The binder covers a mostly hydrophobic surface on a DUF1150 domain-containing protein from Pseudomonadota. Here a β-strand offers backbone hydrogen bonds, while neighbouring strands, helices and loops supply nonpolar side chains. The binder is a nanobody (VHH), numbered sequentially along its chain rather than by an antibody scheme. None of these binders has been made or assayed, so all structures and effects on binding are predictions.

Target sequence: MLNDENTPRFDAEPIVYIRHLGADEVQDLVPANALEGIGRPEDLFIVSSADGQQLAIVEGRDAAFAAARLHDLTPVSVH

Starting nanobody: QVQLQESGGGLEQAGDSLRLSCAASGLTSSDYTMGWFRQAPGKEREFVAYIYWSDGTTYYTNSVKGRFTISRDNAKNTVYLQMNSLKPEDTAVYYCARGPSALGPGPRIVWLYWGQGTQVTVSS

Folding the sequences together gives this model.
Amino acid sequence: MLNDENTPRFDAEPIVYIRHLGADEVQDLVPANALEGIGRPEDLFIVSSADGQQLAIVEGRDAAFAAARLHDLTPVSVH
Amino acid sequence: QVQLQESGGGLEQAGDSLRLSCAASGLTSSDYTMGWFRQAPGKEREFVAYIYWSDGTTYYTNSVKGRFTISRDNAKNTVYLQMNSLKPEDTAVYYCARGPSALGPGPRIVWLYWGQGTQVTVSS
């Protein structure tokens, strides 16, 4: 009989939070030379872990959700 | 402040090899991704290769797979791109960039720290 302590604890996908970045936040978080490659800087979203760690910034809401799901994360919109 | 400086670009002939270097300063963590992107005239900047700094795992775009190798020197905080069997299609400005610890590159993932770029020109 398998020991229940060896059963996987949480294989559920970790939750990440996806939030739109306002213009002041973009100015604070995105260096000017990074903006050169961004088509729509008003359309940036930050992906954060449940404990508040900033994981990535993504151009476009749908792209941010897709990026999270490709890495087996569960994205949730927040404001 | 994170600063990235590329070097090693130049004019080469098809079939030649070239090694690019990217020296990083201001790094305070070992949990990040380093990568190379390139931009040819009139085209969008494209991903070339990246490496996870923590475990050294590498990824390559298909057009360079088997020809280019990304590597790192932790002691020097330097990432390299060894480019073998160069083709005229490899002509571009090559940028070093520092990316997130997760999510790697994607078509819309914003990498926050970029170097100034180094020109690589490959003639036939």

The starting nanobody engages mainly through CDR3. Its Arg108 and Val110 pair backbone to backbone with target Glu59 and Ile57, respectively, and Arg108 also forms a salt bridge with Glu59. Binder Pro100, Leu103, Ile109, Val110, Leu112 and framework Trp114 provide nonpolar packing. Each mutant is built on and compared with the reference, the best design so far, beginning with this one.

## Mutant 1: Y113S

Y113S is predicted to diminish binding, and the reference is unchanged. Binder Tyr113, in CDR3, has no consistent target contact, yet with serine the nanobody cannot be placed reliably. The contacts do not explain the loss, though the aromatic ring may support the loop's shape.

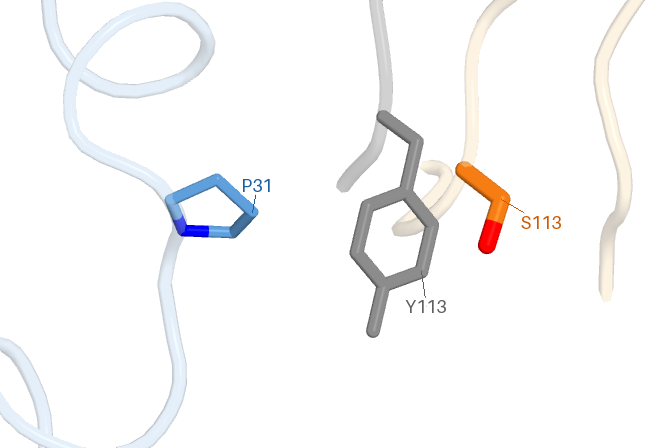
Y113S near target Pro31, with the old side chain in gray, the new one in orange and the target residue in blue. Only one of the repeated predictions is pictured each time, with dashes for its possible hydrogen bonds; only those that persist from model to model count as bonds in the text.

## Mutant 2: G99S+G104A

G99S+G104A gives a predicted loss and is dropped. Of these two CDR3 glycines, Gly99 makes no lasting target contact and Gly104 only grazes target His71. The mutant's binding mode is uncertain. Glycine permits backbone angles that other residues disfavor, so either mutation could strain the loop.

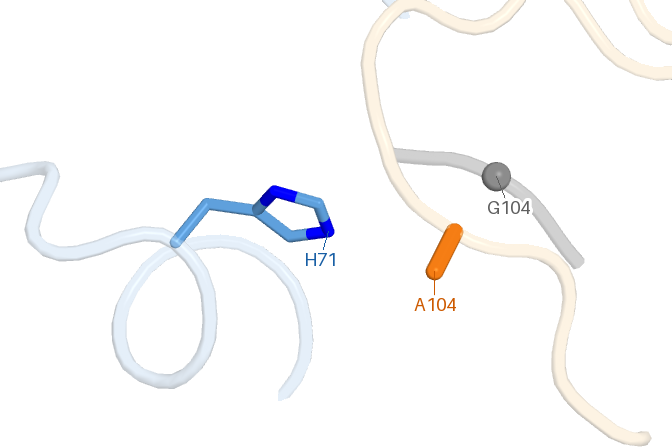
G104A beside target His71.

## Mutant 3: W53V+G99S+V110F

With W53V+G99S+V110F, the nanobody is predicted to bind worse, so the starting design remains the reference. Binder Trp53 in CDR2 and Gly99 have no regular target partners, whereas Val110 rests against target Ile38 and Ile57. No dependable placement emerges for the mutant. Phenylalanine may be too bulky at 110, but the other two mutations could also be responsible.

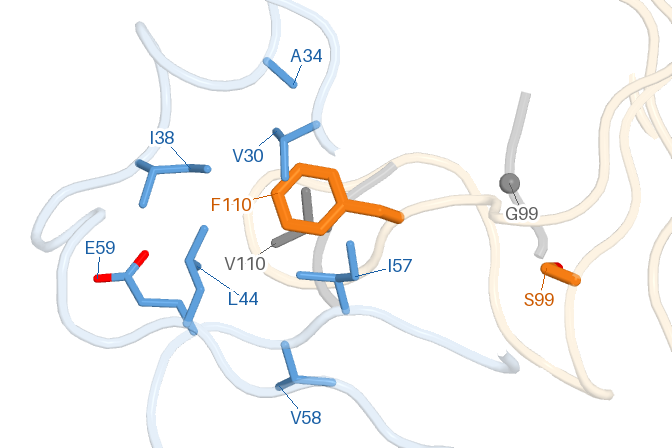
V110F and G99S, with target residues including Ile38, Leu44 and Ile57.

## Mutant 4: L103F

L103F is predicted to boost binding and becomes the reference. In CDR3, Leu103 sits between target strand residues Val47 and Ala56 and helix residues Ala67 and His71. Phenylalanine keeps these partners and also reaches target Ala68 and Leu73, although the hydrogen bond from the binder backbone to His71 disappears. The broader ring probably fills this hydrophobic pocket well enough to outweigh that bond.

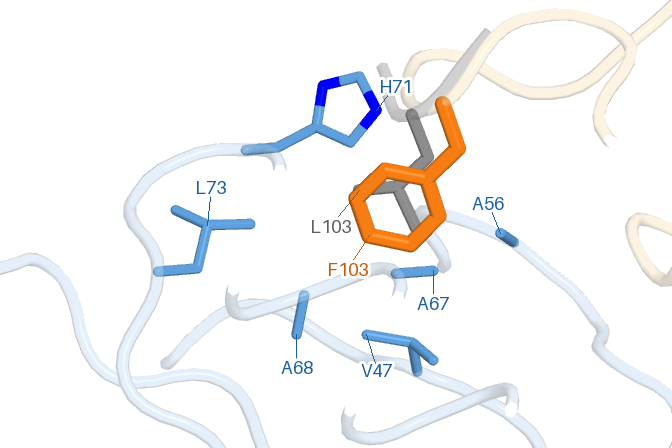
L103F among target Val47, Ala56, Ala67, Ala68, His71 and Leu73.

## Mutant 5: G106Y+V110I

With G106Y+V110I, the modelled interface deteriorates sharply, and the pair is set aside. Binder Gly106 has no consistent target contact, while tyrosine there lies against target Ala67 and Leu70. Isoleucine at 110 retains valine's interactions and adds target Leu44. These extra contacts do not account for the loss. One possibility is that replacing the glycine costs CDR3 a favorable conformation.

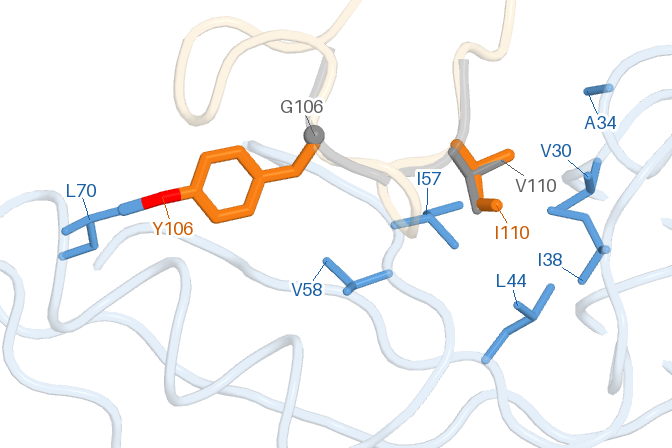
V110I and G106Y, with target residues including Ile38, Leu44, Ile57 and Leu70.

## Mutant 6: A102I+I109V+V110I

A102I+I109V+V110I is predicted to stabilize the complex greatly, and all three CDR3 mutations enter the reference. Binder Ala102 only brushes target Leu55 and Ala56, whereas isoleucine packs against Leu55. Shortening Ile109 to valine reduces its packing on target Val58 to a light touch. Isoleucine at 110 extends beyond target Ile38 and Ile57 to Leu44 and Val58. Elsewhere, binder Phe103 gains target Val58, and Arg108 recovers its salt bridge to target Glu59.

Fuller hydrophobic coverage of the strand plausibly explains the gain, although no single mutation can be credited. Since V110I is accommodated here, G106Y becomes the likelier culprit in the previous mutant.

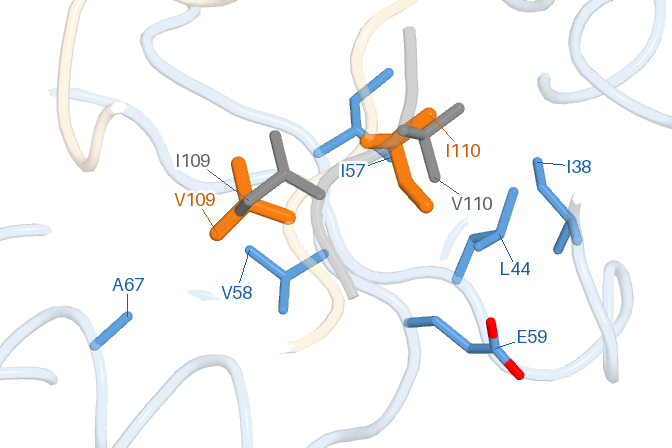
V110I and I109V, with target residues including Ile38, Leu44, Ile57 and Val58.

## Mutant 7: Y52W+T57A+I110W

Y52W+T57A+I110W brings a large predicted loss and is not kept. Binder Tyr52 and Thr57, in CDR2, do not regularly touch the target, while Ile110 is nestled among its aliphatic side chains. The mutant has no trustworthy bound model. As with phenylalanine earlier, an aromatic ring may overfill the space at 110, but neither mutation is tried alone.

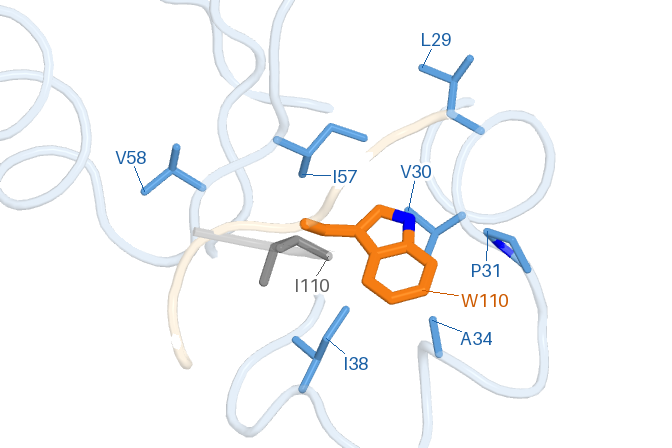
I110W, with target residues including Val30, Ala34, Ile38 and Ile57.

## Mutant 8: T57P+S101R

With T57P+S101R, the modelled interface improves, and both mutations are carried forward. In CDR3, Ser101 already pairs with the backbone of target Leu55. Arginine preserves that bond, packs against Leu55 and adds a hydrogen bond to the backbone of target Gln54. Its long nonpolar stem and hydrogen-donating tip suit this combination. Binder position 57 has no stable target contact before or after, so S101R is the likelier contributor, though an indirect effect of proline remains possible.

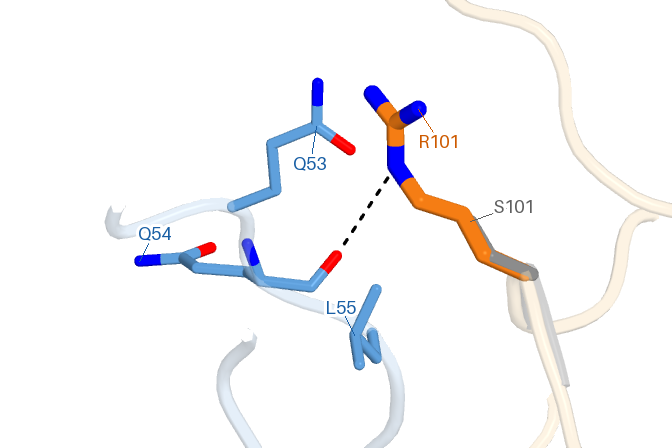
S101R alongside target Gln53, Gln54 and Leu55.

## Mutant 9: P100V+P107Y

P100V+P107Y is predicted to destabilize the complex severely, leaving the reference as it is. Binder Pro100 rests on target Ala56, and Pro107 skims target Val58 and Ala63. Without them, the nanobody's position is unresolved. Prolines restrict the backbone, so one or both may hold CDR3 in a shape that matches the strand.

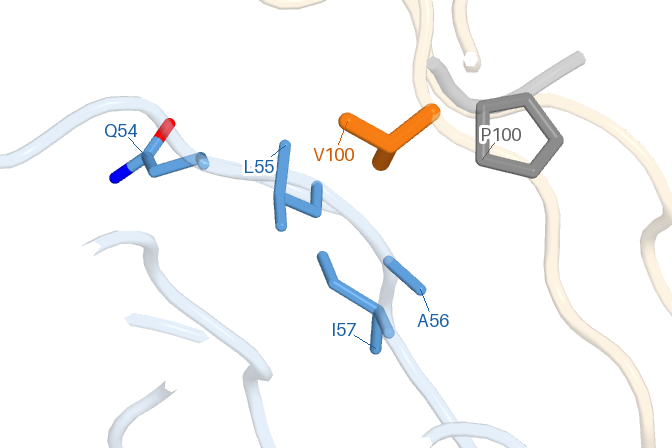
P100V next to target Gln54, Leu55, Ala56 and Ile57.

## Mutant 10: F103A

The F103A mutant is predicted to bind much worse and is discarded. Binder Phe103 contacts target Val47, Ala56, Val58, Ala67, Ala68 and His71, whereas alanine offers only a hydrogen bond from its backbone to His71. Binder Ile102 picks up target Ala67, His71 and Leu73, and Arg101 loses its bond to target Gln54. A methyl group appears far too small for the pocket, even with help from the neighbouring isoleucine.

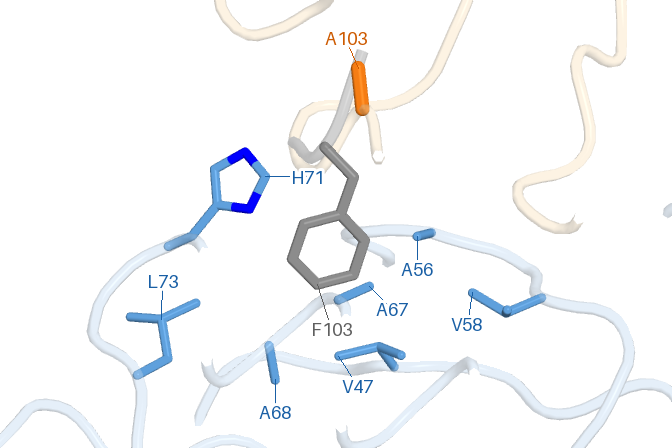
F103A, with target residues including Val47, Val58, Ala67 and His71.

## Mutant 11: P100K+I102V

P100K+I102V is predicted to diminish binding substantially, and neither mutation is retained. In the reference, binder Pro100 covers target Ala56, while Ile102 both packs against target Leu55 and pairs with its backbone. The mutant cannot be positioned with confidence. Lysine replaces a rigid ring with a flexible, charged chain, and valine shortens a hydrophobic one, so either could loosen this stretch.

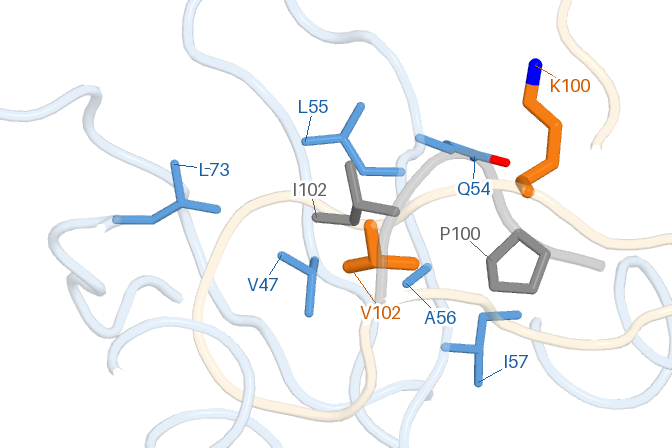
I102V and P100K overlaid on the reference pose, with target residues including Leu55 and Ala56.

## Mutant 12: P100D

P100D produces a large predicted loss, so proline stays. Aspartate still contacts target Ala56 and even adds Leu55. However, binder Arg101 loses its bond to target Gln54, and Phe103 no longer reaches target Val58. A carboxylate is probably costly against these nonpolar residues, and losing proline's rigidity may disturb the rest of the loop.

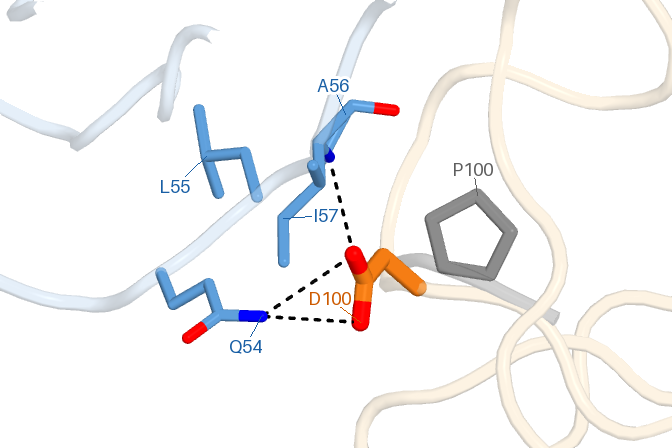
P100D next to target Gln54, Leu55, Ala56 and Ile57.

## Mutant 13: R101G+R108S

With R101G+R108S, the modelled interface deteriorates greatly, and the reference keeps both arginines. Glycine at 101 gives up the interactions with target Gln54 and Leu55. Serine at 108 maintains the pairing and packing with target Glu59 and adds a hydrogen bond to its backbone, but loses target Ala63. The nanobody shifts, and its Phe103 parts from target Val58. The vanished contacts at 101 are a plausible cause, although the two mutations are not separated.

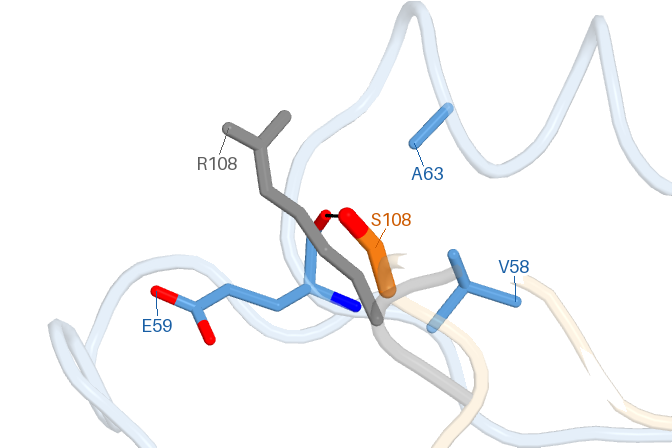
R108S near target Val58, Glu59 and Ala63.

## Mutant 14: P100R+R101Q

P100R+R101Q is predicted to destabilize the complex strongly and is dropped. The original binder residues together engage target Gln54, Leu55 and Ala56, while the mutant's placement is too uncertain to assign contacts. Glutamine has less reach than arginine, but the earlier mutations at 100 suggest that removing proline could be damaging enough by itself.

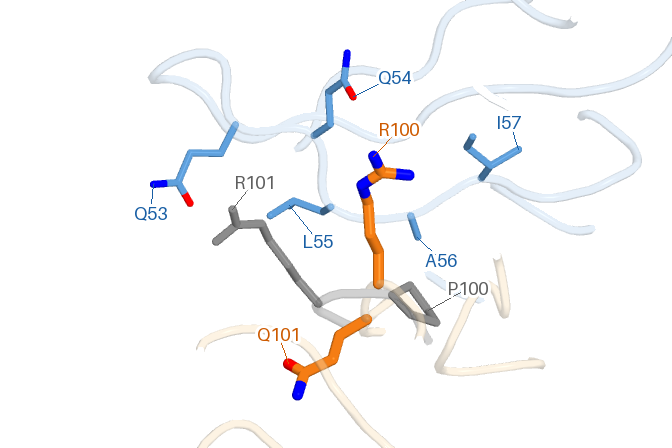
R101Q and P100R overlaid on the reference pose, beside target Gln53 through Ile57.

## Mutant 15: F103L+I110V+L112I

A nanobody carrying F103L+I110V+L112I is predicted to bind far worse, and the reference stands. Leucine at 103 packs only against target His71, and valine at 110 loses target Leu44 and Val58. Isoleucine at 112 keeps target Pro31 but loses Val30 and Ile57. Binder Tyr113 also leaves Pro31, and Arg101 trades its hydrogen bond to target Gln54 for one to Gln53.

New contacts appear, including a salt bridge from framework Arg45 to target Glu36 and packing of binder Ile102 on target Leu73. They seem unable to offset the thinner hydrophobic packing along CDR3.

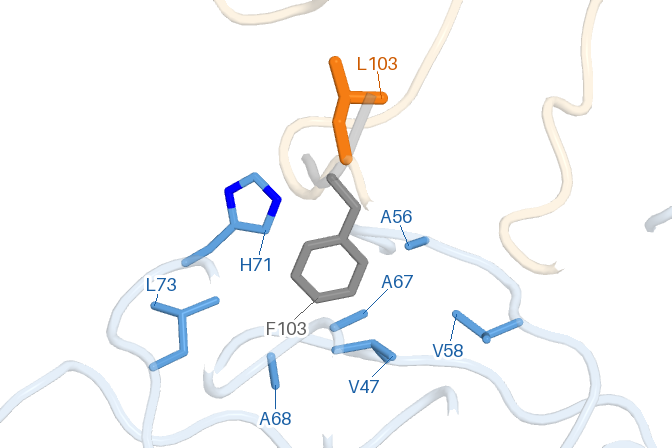
F103L, with target residues including Val47, Ala56, Ala67 and His71.

## Mutant 16: F103I

F103I leads to a large predicted loss and is not adopted. Like alanine, isoleucine loses the ring's packing and only hydrogen-bonds through its backbone to target His71, while binder Ile102 takes up target Ala67, His71 and Leu73. The nanobody moves, and its Arg101, Ile110 and Tyr113 lose target Gln54, Val58 and Pro31, respectively. Hydrophobicity alone appears insufficient at 103, where the size and flat shape of the ring probably matter.

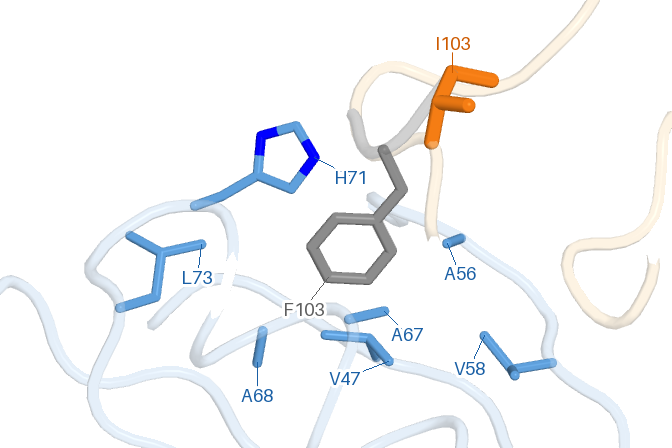
F103I, with target residues including Val47, Val58, His71 and Leu73.

## The final design

The best design overall is mutant 8, which carries T57P+S101R+A102I+L103F+I109V+V110I relative to the start. It is predicted to bind far better than the starting nanobody, and its interface is modelled with confidence.

Final sequence: QVQLQESGGGLEQAGDSLRLSCAASGLTSSDYTMGWFRQAPGKEREFVAYIYWSDGPTYYTNSVKGRFTISRDNAKNTVYLQMNSLKPEDTAVYYCARGPRIFGPGPRVIWLYWGQGTQVTVSS

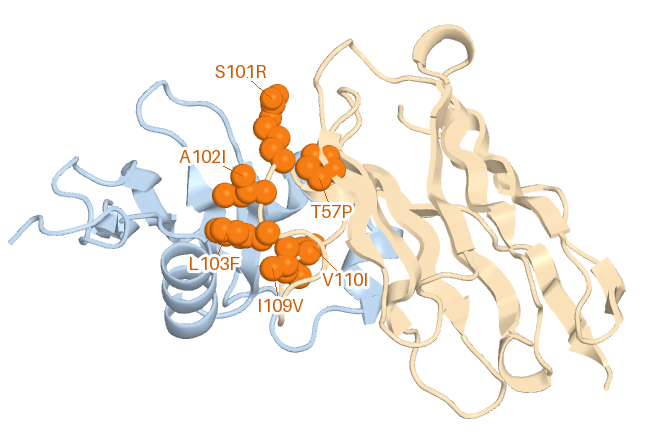
The whole final complex, with the target in pale blue, the binder in pale orange and the side chains that differ from the start as orange spheres.

## What this target wants

The predictions favor a CDR3 that pairs with the target backbone at Leu55, Ile57 and Glu59 and covers the surrounding nonpolar surface. The clearest preferences are phenylalanine at binder position 103, filling the pocket between strands and helix, and proline at 100, over target Ala56.

Other preferences rest on combined mutations and are less certain. Aliphatic side chains suit the binder at Ile102, against target Leu55; at Ile110, among target Ile38, Leu44, Ile57 and Val58; and at Leu112, against target Val30, Pro31 and Ile57. Binder Arg101 and Arg108 combine hydrogen bonding with packing at either end of the paired strand.

The predictions argue against smaller side chains at 103 and against replacing Pro100, including with charged residues. More tentatively, they disfavor aromatic bulk at 110 and replacement of the CDR3 glycines. They also favor keeping binder Tyr113, as a residue with little target contact may still help shape the loop.